User: The target is a rhodanese domain-containing protein from Lactobacillus: MHKISTKTLKKILLDNPNIHLIDVRTPIEFAFGHVPESINFPVEEINQFNFPKDDKYYFICHAGSRAKHACNQLQKRGYTNITHVTDGFSSWNGEVESGF

The starting antibody Fv is: VH: DVQLQESGPSLVKPSQTLSLTCSVTGDSITEDLWSWIRKFPGNRLEYMGYVFYTGKVYYNPSLKSRISITRDTSKNQYYLDLNSVTTEDTATYYCANEDGEYWGQGTLVTVSA VL: DIVLTQSPATLSVTPGNSVSLSCRASQSVGLMLHWYQQKSHESPRLLIKYVDKLESGIPSRFRGRGRGTRFRLSINSVETEDFGMYFCQQDRTIPATFGGGTKLEIK

Predicted starting complex, target first:
């Protein structure tokens, strides 16, 4: 699995805002603020993740541990193009979108 | 061993402001999402609002014009102010973390003339 | 807001028997459904998170199951300490909401 920081993620989003960014935090954490265009898919539901395996996915949580778990689970299921955002939303300094 | 404790008046007159303090020990309030919850007579529970670890707040729309949640990170406390109370605000008030693992013991606030 | 409907409102049981409590959500909450116990003059106590994950120190006679909009809490061989109120709670959407509760009482 690949690893990047939120600093690198910010640069990637400036170049291509259409990446698949998956936020595995709780729905209420996500509602309080998330990286724009990210999709909330809580880690507790990761077994239901059925997006196409040949696409590239980036996974973010609060501080890195939940996203690491999600990445490991999906690698076991044959996802090969997975990037872990290691420092999490707690380190994010870009635009923030709220769900309320 | 995180502990929460509500404090404040047990009796408030109609039209006044209900003010409560939640004191947190054993964890920093900058590390979690914290809430105020109330239980009405008749056992209905309602989330009143939340404060996020960044300091951002959410207020239940049913209370939006009357409610304020603030915090003092140096005292490790967060606060509830509910303006213009009526007898319908009589309830037991709890502070809790979002996970629901930690709750204060609750404080009954009666709104009566 | 997501409405949680609990049934029955009251459940009378003789200790030693088993019971099942129902919680239905007005829309899907996925696995974001949790169960609390509240005894008289106490704060709510978290029993089960994420449908079926028992909290530390909760007896194994408590079990949760369900998905989406339909959930159940089971108590095998009810003990006298189990009497009280039981609430389901969702946090799929903000604000989180509670069900109206089921009172478990001695028959």
């Amino acid at each position: 699995m690949h690893k990047i920081s939120t600093k690198t993620l910010k640069k990637i989003l400036l170049d291509n805002p259409n990446i698949h960014l998956i936020d595995v935090r709780t729905p209420i954490e996500f509602a309080f603020g998330h990286v724009p265009e990210s999709i909330n898919f809580p880690v507790e539901e990761i077994n239901q993740f059925n997006f196409p395996k040949d696409d590239k996915y980036y996974f973010i949580c609060h501080a890195g541990s939940r996203a690491k778990h999600a990445c490991n689970q999906l690698q076991k299921r044959g996802y090969t193009n997975i990037t872990h955002v290691t420092d999490g939303f707690s380190s994010w300094n870009g635009e923030v979108e709220s769900g309320f | 061993d995180v502990q929460l404790q509500e404090s404040g008046p047990s009796l408030v007159k109609p039209s006044q402001t209900l003010s409560l303090t939640c004191s947190v020990t054993g964890d920093s309030i900058t590390e979690d999402l914290w809430s105020w919850i109330r239980k009405f007579p008749g056992n209905r529970l309602e989330y009143m609002g939340y404060v996020f670890y960044t300091g951002k707040v959410y207020y239940n729309p049913s209370l939006k014009s009357r409610i304020s949640i603030t915090r003092d990170t140096s005292k490790n406390q967060y606060y509830l102010d509910l303006n213009s109370v009526t007898t319908e605000d009589t309830a037991t008030y709890y502070c809790a973390n979002e996970d629901g693992e930690y709750w204060g013991q609750g404080t009954l606030v009666t709104v009566s003339a | 807001d997501i409405v949680l409907t609990q049934s029955p409102a009251t459940l009378s049981v003789t200790p030693g028997n088993s019971v099942s409590l129902s919680c239905r959500a007005s829309q899907s909450v996925g696995l974001m459904l949790h169960w609390y116990q509240q005894k008289s003059h106490e704060s709510p106590r978290l029993l089960i998170k994420y449908v079926d994950k028992l909290e530390s120190g909760i007896p194994s006679r408590f079990r949760g199951r369900g998905r989406g909009t339909r959930f159940r809490l089971s108590i095998n061989s009810v003990e006298t300490e189990d009497f009280g109120m039981y609430f389901c709670q969702q946090d799929r959407t903000i604000p989180a909401t509670f069900g109206g509760g089921t009172k478990l009482e001695i028959k």

How does it sit on the target?

Model: All structures and binding effects here are computed predictions, not measurements. Numbering runs sequentially along each chain, and binder residues are marked VH or VL.

VH Leu33, Tyr50, Phe52, Lys56 and Tyr58 gather with VL Ile94 around target Phe32, some also reaching target Ile28 or Phe100. VL Leu31, Met32, Tyr50 and Arg92 meet an acidic patch at target Glu44 and Glu45.

User: VH Phe52, in CDR-H2, rests against target Phe32. If we introduce Phe52Tyr, should we expect improvement?

Model: Yes, improvement is expected, and this mutant becomes the parent. The ring keeps its contact and the side chain now hydrogen-bonds to target Arg25, so the added hydroxyl probably supplies a polar anchor without sacrificing packing.

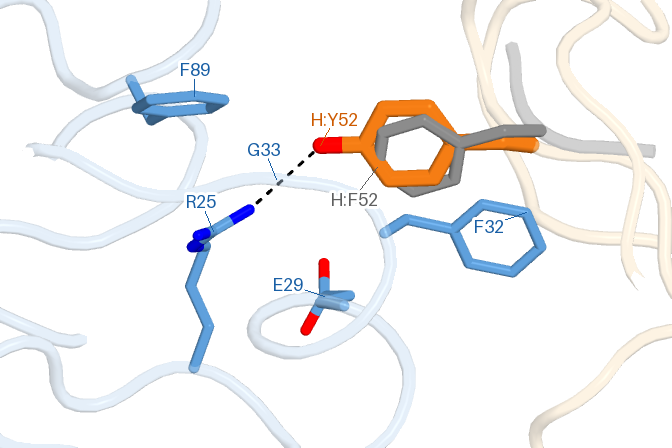
VH Phe52Tyr, with the old side chain gray, the new one orange, and target residues including Arg25 and Phe32 blue. In every panel, a dashed line is a polar contact in that particular model; the text follows the consensus of the predictions, so the two can differ.

User: Next door, VH Tyr53 hydrogen-bonds to target Glu29 and lies against it and His62. What happens with Tyr53Leu?

Model: Predicted binding deteriorates, so the parent stays. Leucine finds no lasting contact, probably because it lacks tyrosine's reach and hydroxyl.

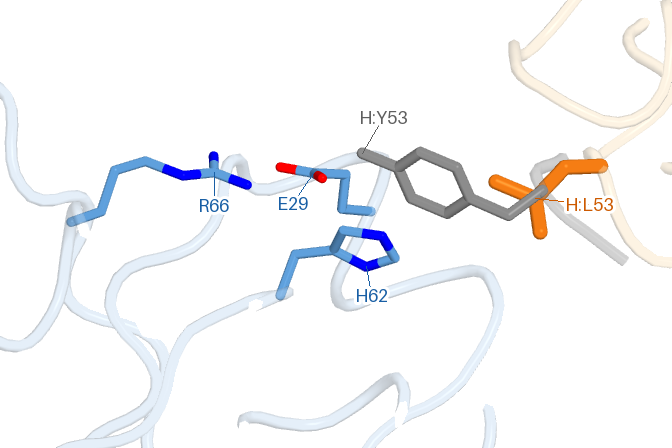
VH Tyr53Leu beside target Glu29, His62 and Arg66.

User: VH Glu98, in CDR-H3, touches target Ile28. In what direction, if any, would Glu98Thr move binding?

Model: Upward, by prediction, and the mutation is carried forward. Threonine only grazes target Ile28, while VL Asp91 gains contact with it. A compact, neutral, branched side chain may suit this hydrophobic neighbour better than a charged one.

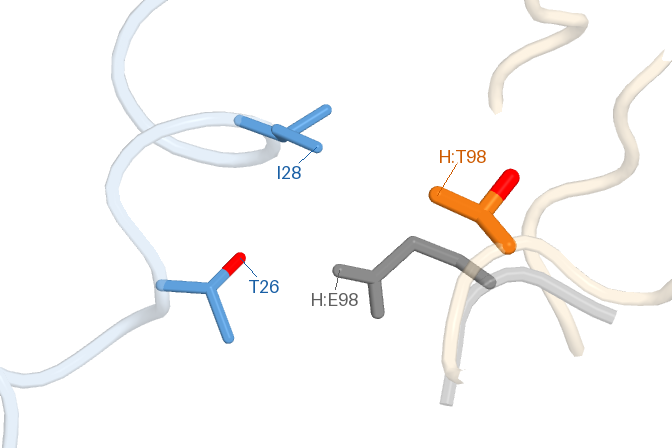
VH Glu98Thr beside target Thr26 and Ile28.

User: VH Tyr58, in CDR-H2, lies against target Phe32 and Phe100. Should we expect Tyr58Trp to improve the binder?

Model: No, expect no meaningful change; the parent stays. Tryptophan meets the same partners, and its larger ring seems to add little.

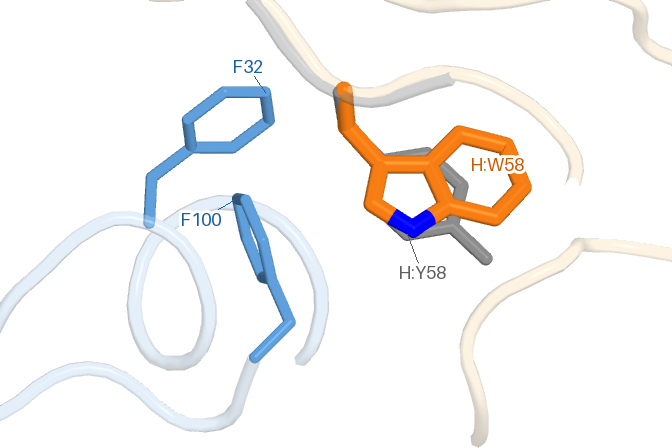
VH Tyr58Trp beside target Phe32 and Phe100.

User: VH Thr98 just brushes target Ile28. What happens when the binder carries Thr98Gly?

Model: Binding is predicted to weaken, so threonine remains. Glycine makes no stable contact, and VH Leu33 and Tyr53 lose hold of target Glu29. Its flexibility may unsettle CDR-H3 and the neighbouring loops.

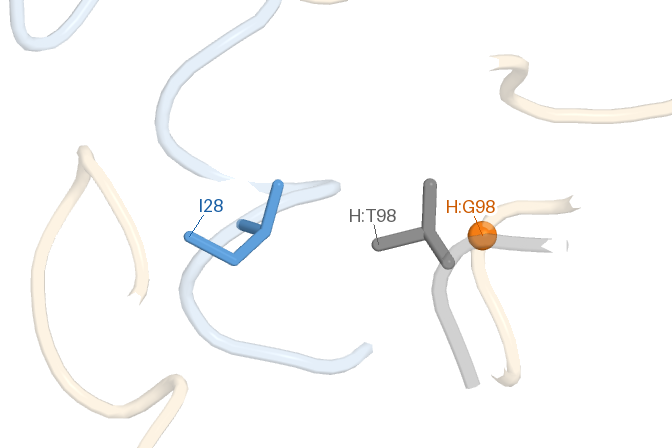
VH Thr98Gly beside target Ile28.

User: VH Tyr52 hydrogen-bonds to target Arg25 and leans on Phe32. Which way, if any, would Tyr52Leu move binding?

Model: Sharply downward in the predictions, so tyrosine stays. Leucine still touches target Phe32 but loses the bond to Arg25, and VH Leu33 and Lys56 lose some packing. The site appears to prefer a ring bearing a hydroxyl.

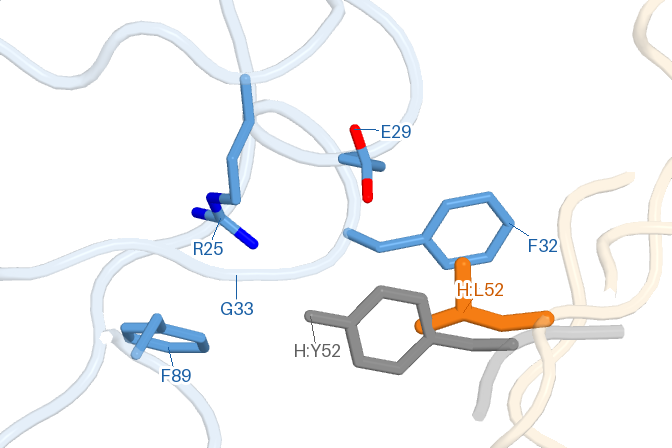
VH Tyr52Leu beside target Arg25, Glu29 and Phe32.

User: VH Tyr52 contacts target Arg25 and Phe32, VH Tyr53 target Glu29 and His62, and VH Tyr58 target Phe32 and Phe100. VL Tyr50, in CDR-L2, touches target Glu44. Should we expect improvement from VH Tyr52Val, Tyr53Asn and Tyr58Met with VL Tyr50Asn?

Model: No, expect a large decline; the parent stands. The mutant cannot be placed reliably on the target, so its contacts are unknown. Losing so much aromatic surface is a plausible cause, though no single mutation can be blamed.

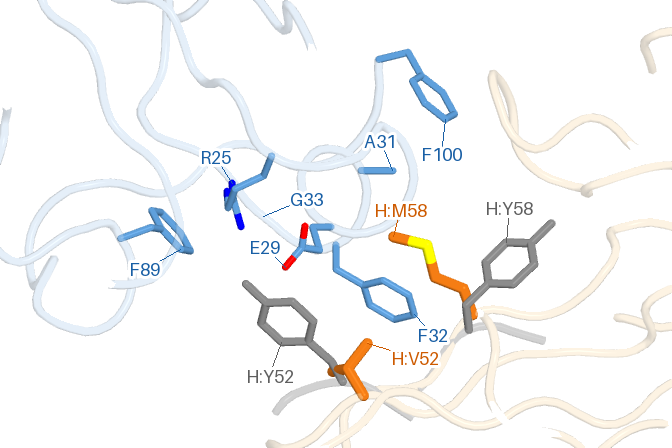
VH Tyr58Met and Tyr52Val with target residues including Arg25, Phe32 and Phe100.

User: In CDR-H2, VH Tyr50 touches target Ile28 and Phe32, and VH Tyr58 target Phe32 and Phe100. VL Leu31, in CDR-L1, contacts target Glu45, partly through a backbone hydrogen bond, while VL Ala96, in CDR-L3, has no regular partner. What happens with VH Tyr50Ile and Tyr58Trp plus VL Leu31Val and Ala96Pro?

Model: Predicted binding improves, making this the parent. VH Ile50 keeps only target Phe32, and VH Trp58 retains target Phe32 and Phe100. VL Val31 preserves the hold on target Glu45 and adds Glu44, while VL Pro96 skims target Ile28. Proline may stiffen its loop and the smaller side chains may fit better, but the credit cannot be divided. VH Tyr58Trp alone makes little predicted difference.

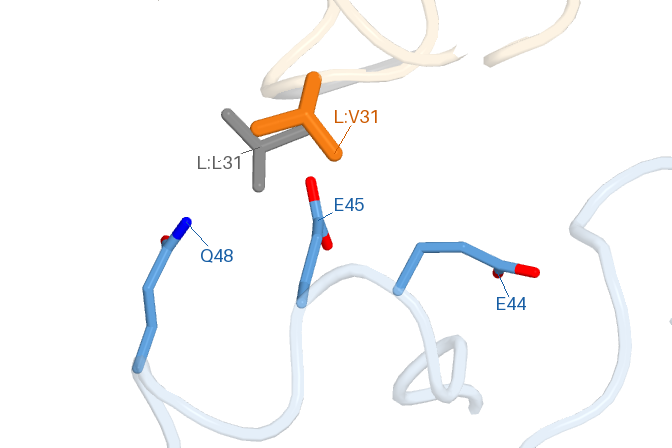
VL Leu31Val beside target Glu44, Glu45 and Gln48.

User: In this parent, VH Tyr52 still engages target Arg25 and Phe32. In what direction, if any, would Tyr52Leu move binding now?

Model: Downward again, as modelled, and it is not kept. Leucine retains target Phe32 but cannot hydrogen-bond to Arg25, a loss the altered surroundings apparently do not offset.

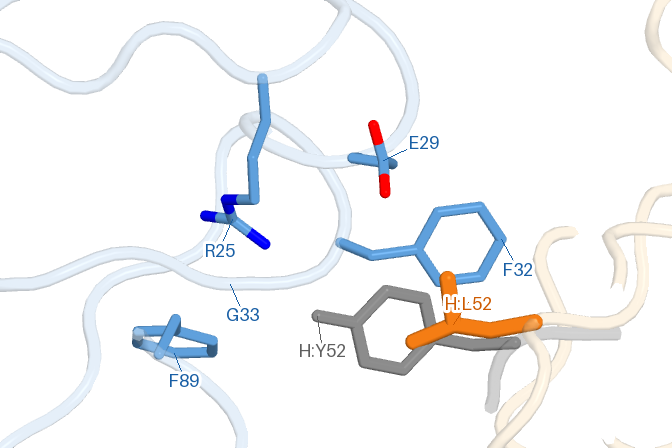
VH Tyr52Leu among target Arg25, Glu29, Phe32 and Phe89.

User: VL Ile94, in CDR-L3, sits against target Ile28 and Phe100. If we introduce Ile94Leu, should the binder improve?

Model: No, expect about the same binding, so isoleucine stays. Leucine reaches the same residues, suggesting that hydrophobic bulk matters more here than the position of the branch.

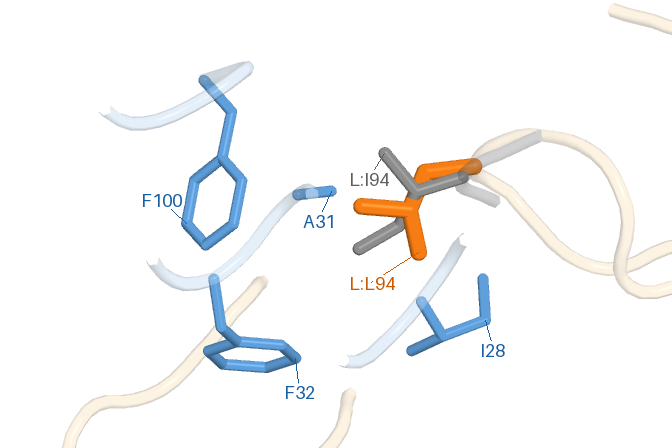
VL Ile94Leu beside target Ile28, Phe32 and Phe100.

User: VH Ile50 touches target Phe32, while VH Tyr52, VH Tyr53 and VL Tyr50 hydrogen-bond to target Arg25, Glu29 and Glu44, respectively. What happens with VH Ile50Arg, Tyr52Met and Tyr53Gln plus VL Tyr50Arg?

Model: Computed binding deteriorates greatly, and the parent is unchanged. No dependable bound arrangement emerges. Putting charge beside target Phe32 while removing the tyrosines could explain this, but the effects cannot be separated.

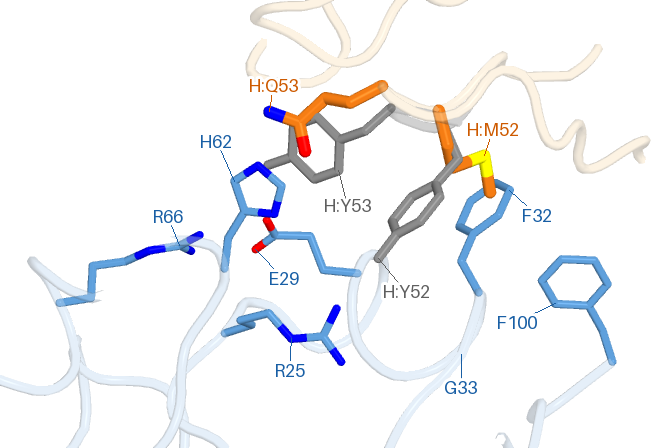
VH Tyr52Met and Tyr53Gln overlaid on the parent's pose, near target Arg25, Glu29, Phe32 and His62.

User: VH Tyr53 meets target Glu29 and His62. VH Lys56 and Trp58, also in CDR-H2, lie against target Phe32 and Phe100, and VL Arg92, in CDR-L3, forms a salt bridge with target Glu45. Which way, if any, would VH Tyr53His, Lys56Ser and Trp58Leu with VL Arg92Tyr move binding?

Model: Steeply downward, by prediction, so none is kept. The mutant's position is too uncertain to describe contacts. Shrinking the CDR-H2 side chains while removing a charge partner for target Glu45 may weaken both sides of the interface.

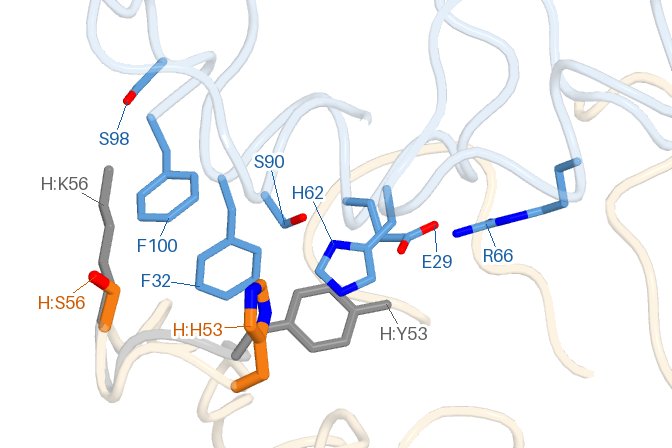
VH Tyr53His and Lys56Ser overlaid on the parent's pose, near target Glu29, His62, Ser98 and Phe100.

User: Besides touching target Phe32 and Phe100, VH Lys56 hydrogen-bonds to target Ser98 and the Phe32 backbone. Should we expect improvement from Lys56Tyr?

Model: No, expect a decline; lysine stays. Tyrosine keeps the packing but loses the hydrogen bonds. Lysine probably fits because its flexible carbon chain runs along the rings while its amino tip reaches polar partners.

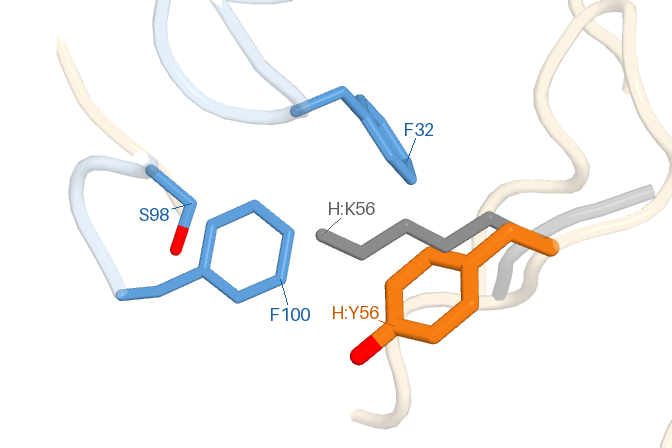
VH Lys56Tyr beside target Phe32, Ser98 and Phe100.

User: VH Tyr53 contacts target Glu29 and His62, and VH Lys56 target Phe32, Ser98 and Phe100. VL Arg92 pairs with target Glu45, and VL Pro96 grazes target Ile28. What happens with VH Tyr53Phe and Lys56Gly plus VL Arg92Thr and Pro96Ser?

Model: Predicted binding becomes much poorer, so the parent stays. There is no trustworthy model of the contacts to explain why. Lost polar groups and looser loops may both contribute.

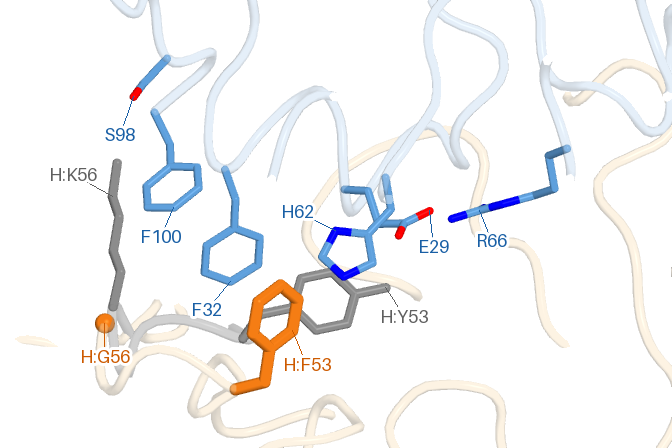
VH Tyr53Phe and Lys56Gly overlaid on the parent's pose, near target Glu29, Phe32, His62 and Ser98.

User: VH Leu33, in CDR-H1, rests on target Glu29. In what direction, if any, would Leu33Tyr move binding?

Model: Far downward, as modelled, so leucine remains. The new ring touches target Ile28 and Glu29, but VH Tyr53 loses its hydrogen bond and packing with target Glu29. The extra bulk may crowd out a more valuable neighbour.

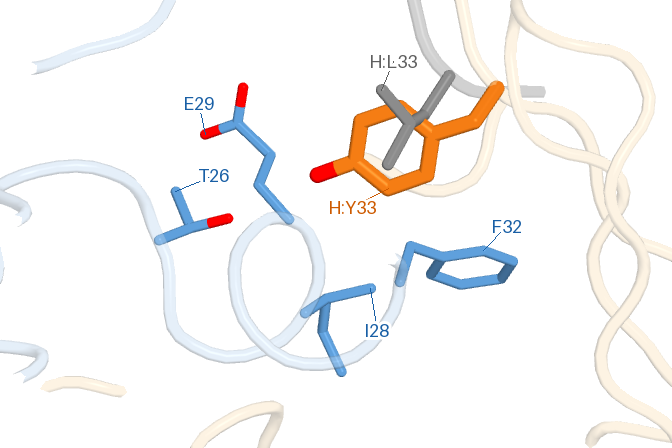
VH Leu33Tyr beside target Ile28, Glu29 and Phe32.

User: Which design comes out best overall?

Model: The one carrying VH Tyr50Ile, Phe52Tyr, Tyr58Trp and Glu98Thr with VL Leu31Val and Ala96Pro. It is predicted to bind far better than the start, with a confidently modelled interface.

Its sequence is: VH: DVQLQESGPSLVKPSQTLSLTCSVTGDSITEDLWSWIRKFPGNRLEYMGIVYYTGKVWYNPSLKSRISITRDTSKNQYYLDLNSVTTEDTATYYCANTDGEYWGQGTLVTVSA VL: DIVLTQSPATLSVTPGNSVSLSCRASQSVGVMLHWYQQKSHESPRLLIKYVDKLESGIPSRFRGRGRGTRFRLSINSVETEDFGMYFCQQDRTIPPTFGGGTKLEIK

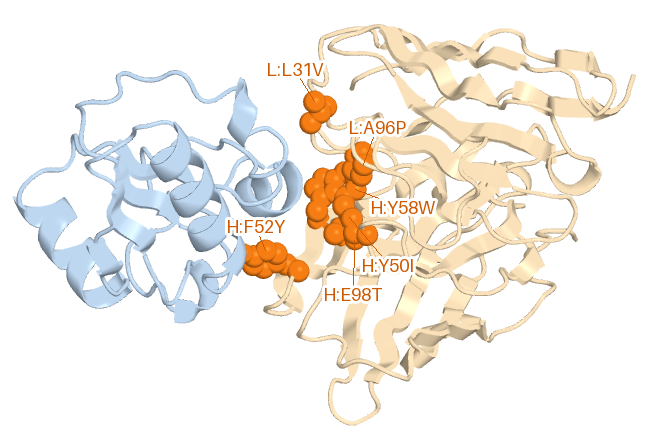
The final complex, with the target pale blue, the binder pale orange, and side chains that differ from the start as orange spheres.

User: What does this target want from a binder?

Model: The predictions favor CDR-H2 side chains that both pack and hydrogen-bond: VH Tyr52 for target Arg25 and Phe32, VH Tyr53 for target Glu29 and His62, and VH Lys56 for target Phe32, Ser98 and Phe100. The hydrophobic cover over target Ile28, Phe32 and Phe100 allows some choice, with tyrosine or tryptophan at VH 58 and isoleucine or leucine at VL 94. Threonine does best of the residues tried at VH 98, while VH Ile50, VL Val31 and VL Pro96 are supported only as a group, alongside VH Trp58.

At target Glu44 and Glu45, the best design keeps a hydrogen-bonding VL Tyr50 and a positive VL Arg92, though neither is tested alone. The predictions argue against leucine at VH 52 or 53, tyrosine at VH 33 or 56, glycine at VH 98, and stripping several polar anchors at once.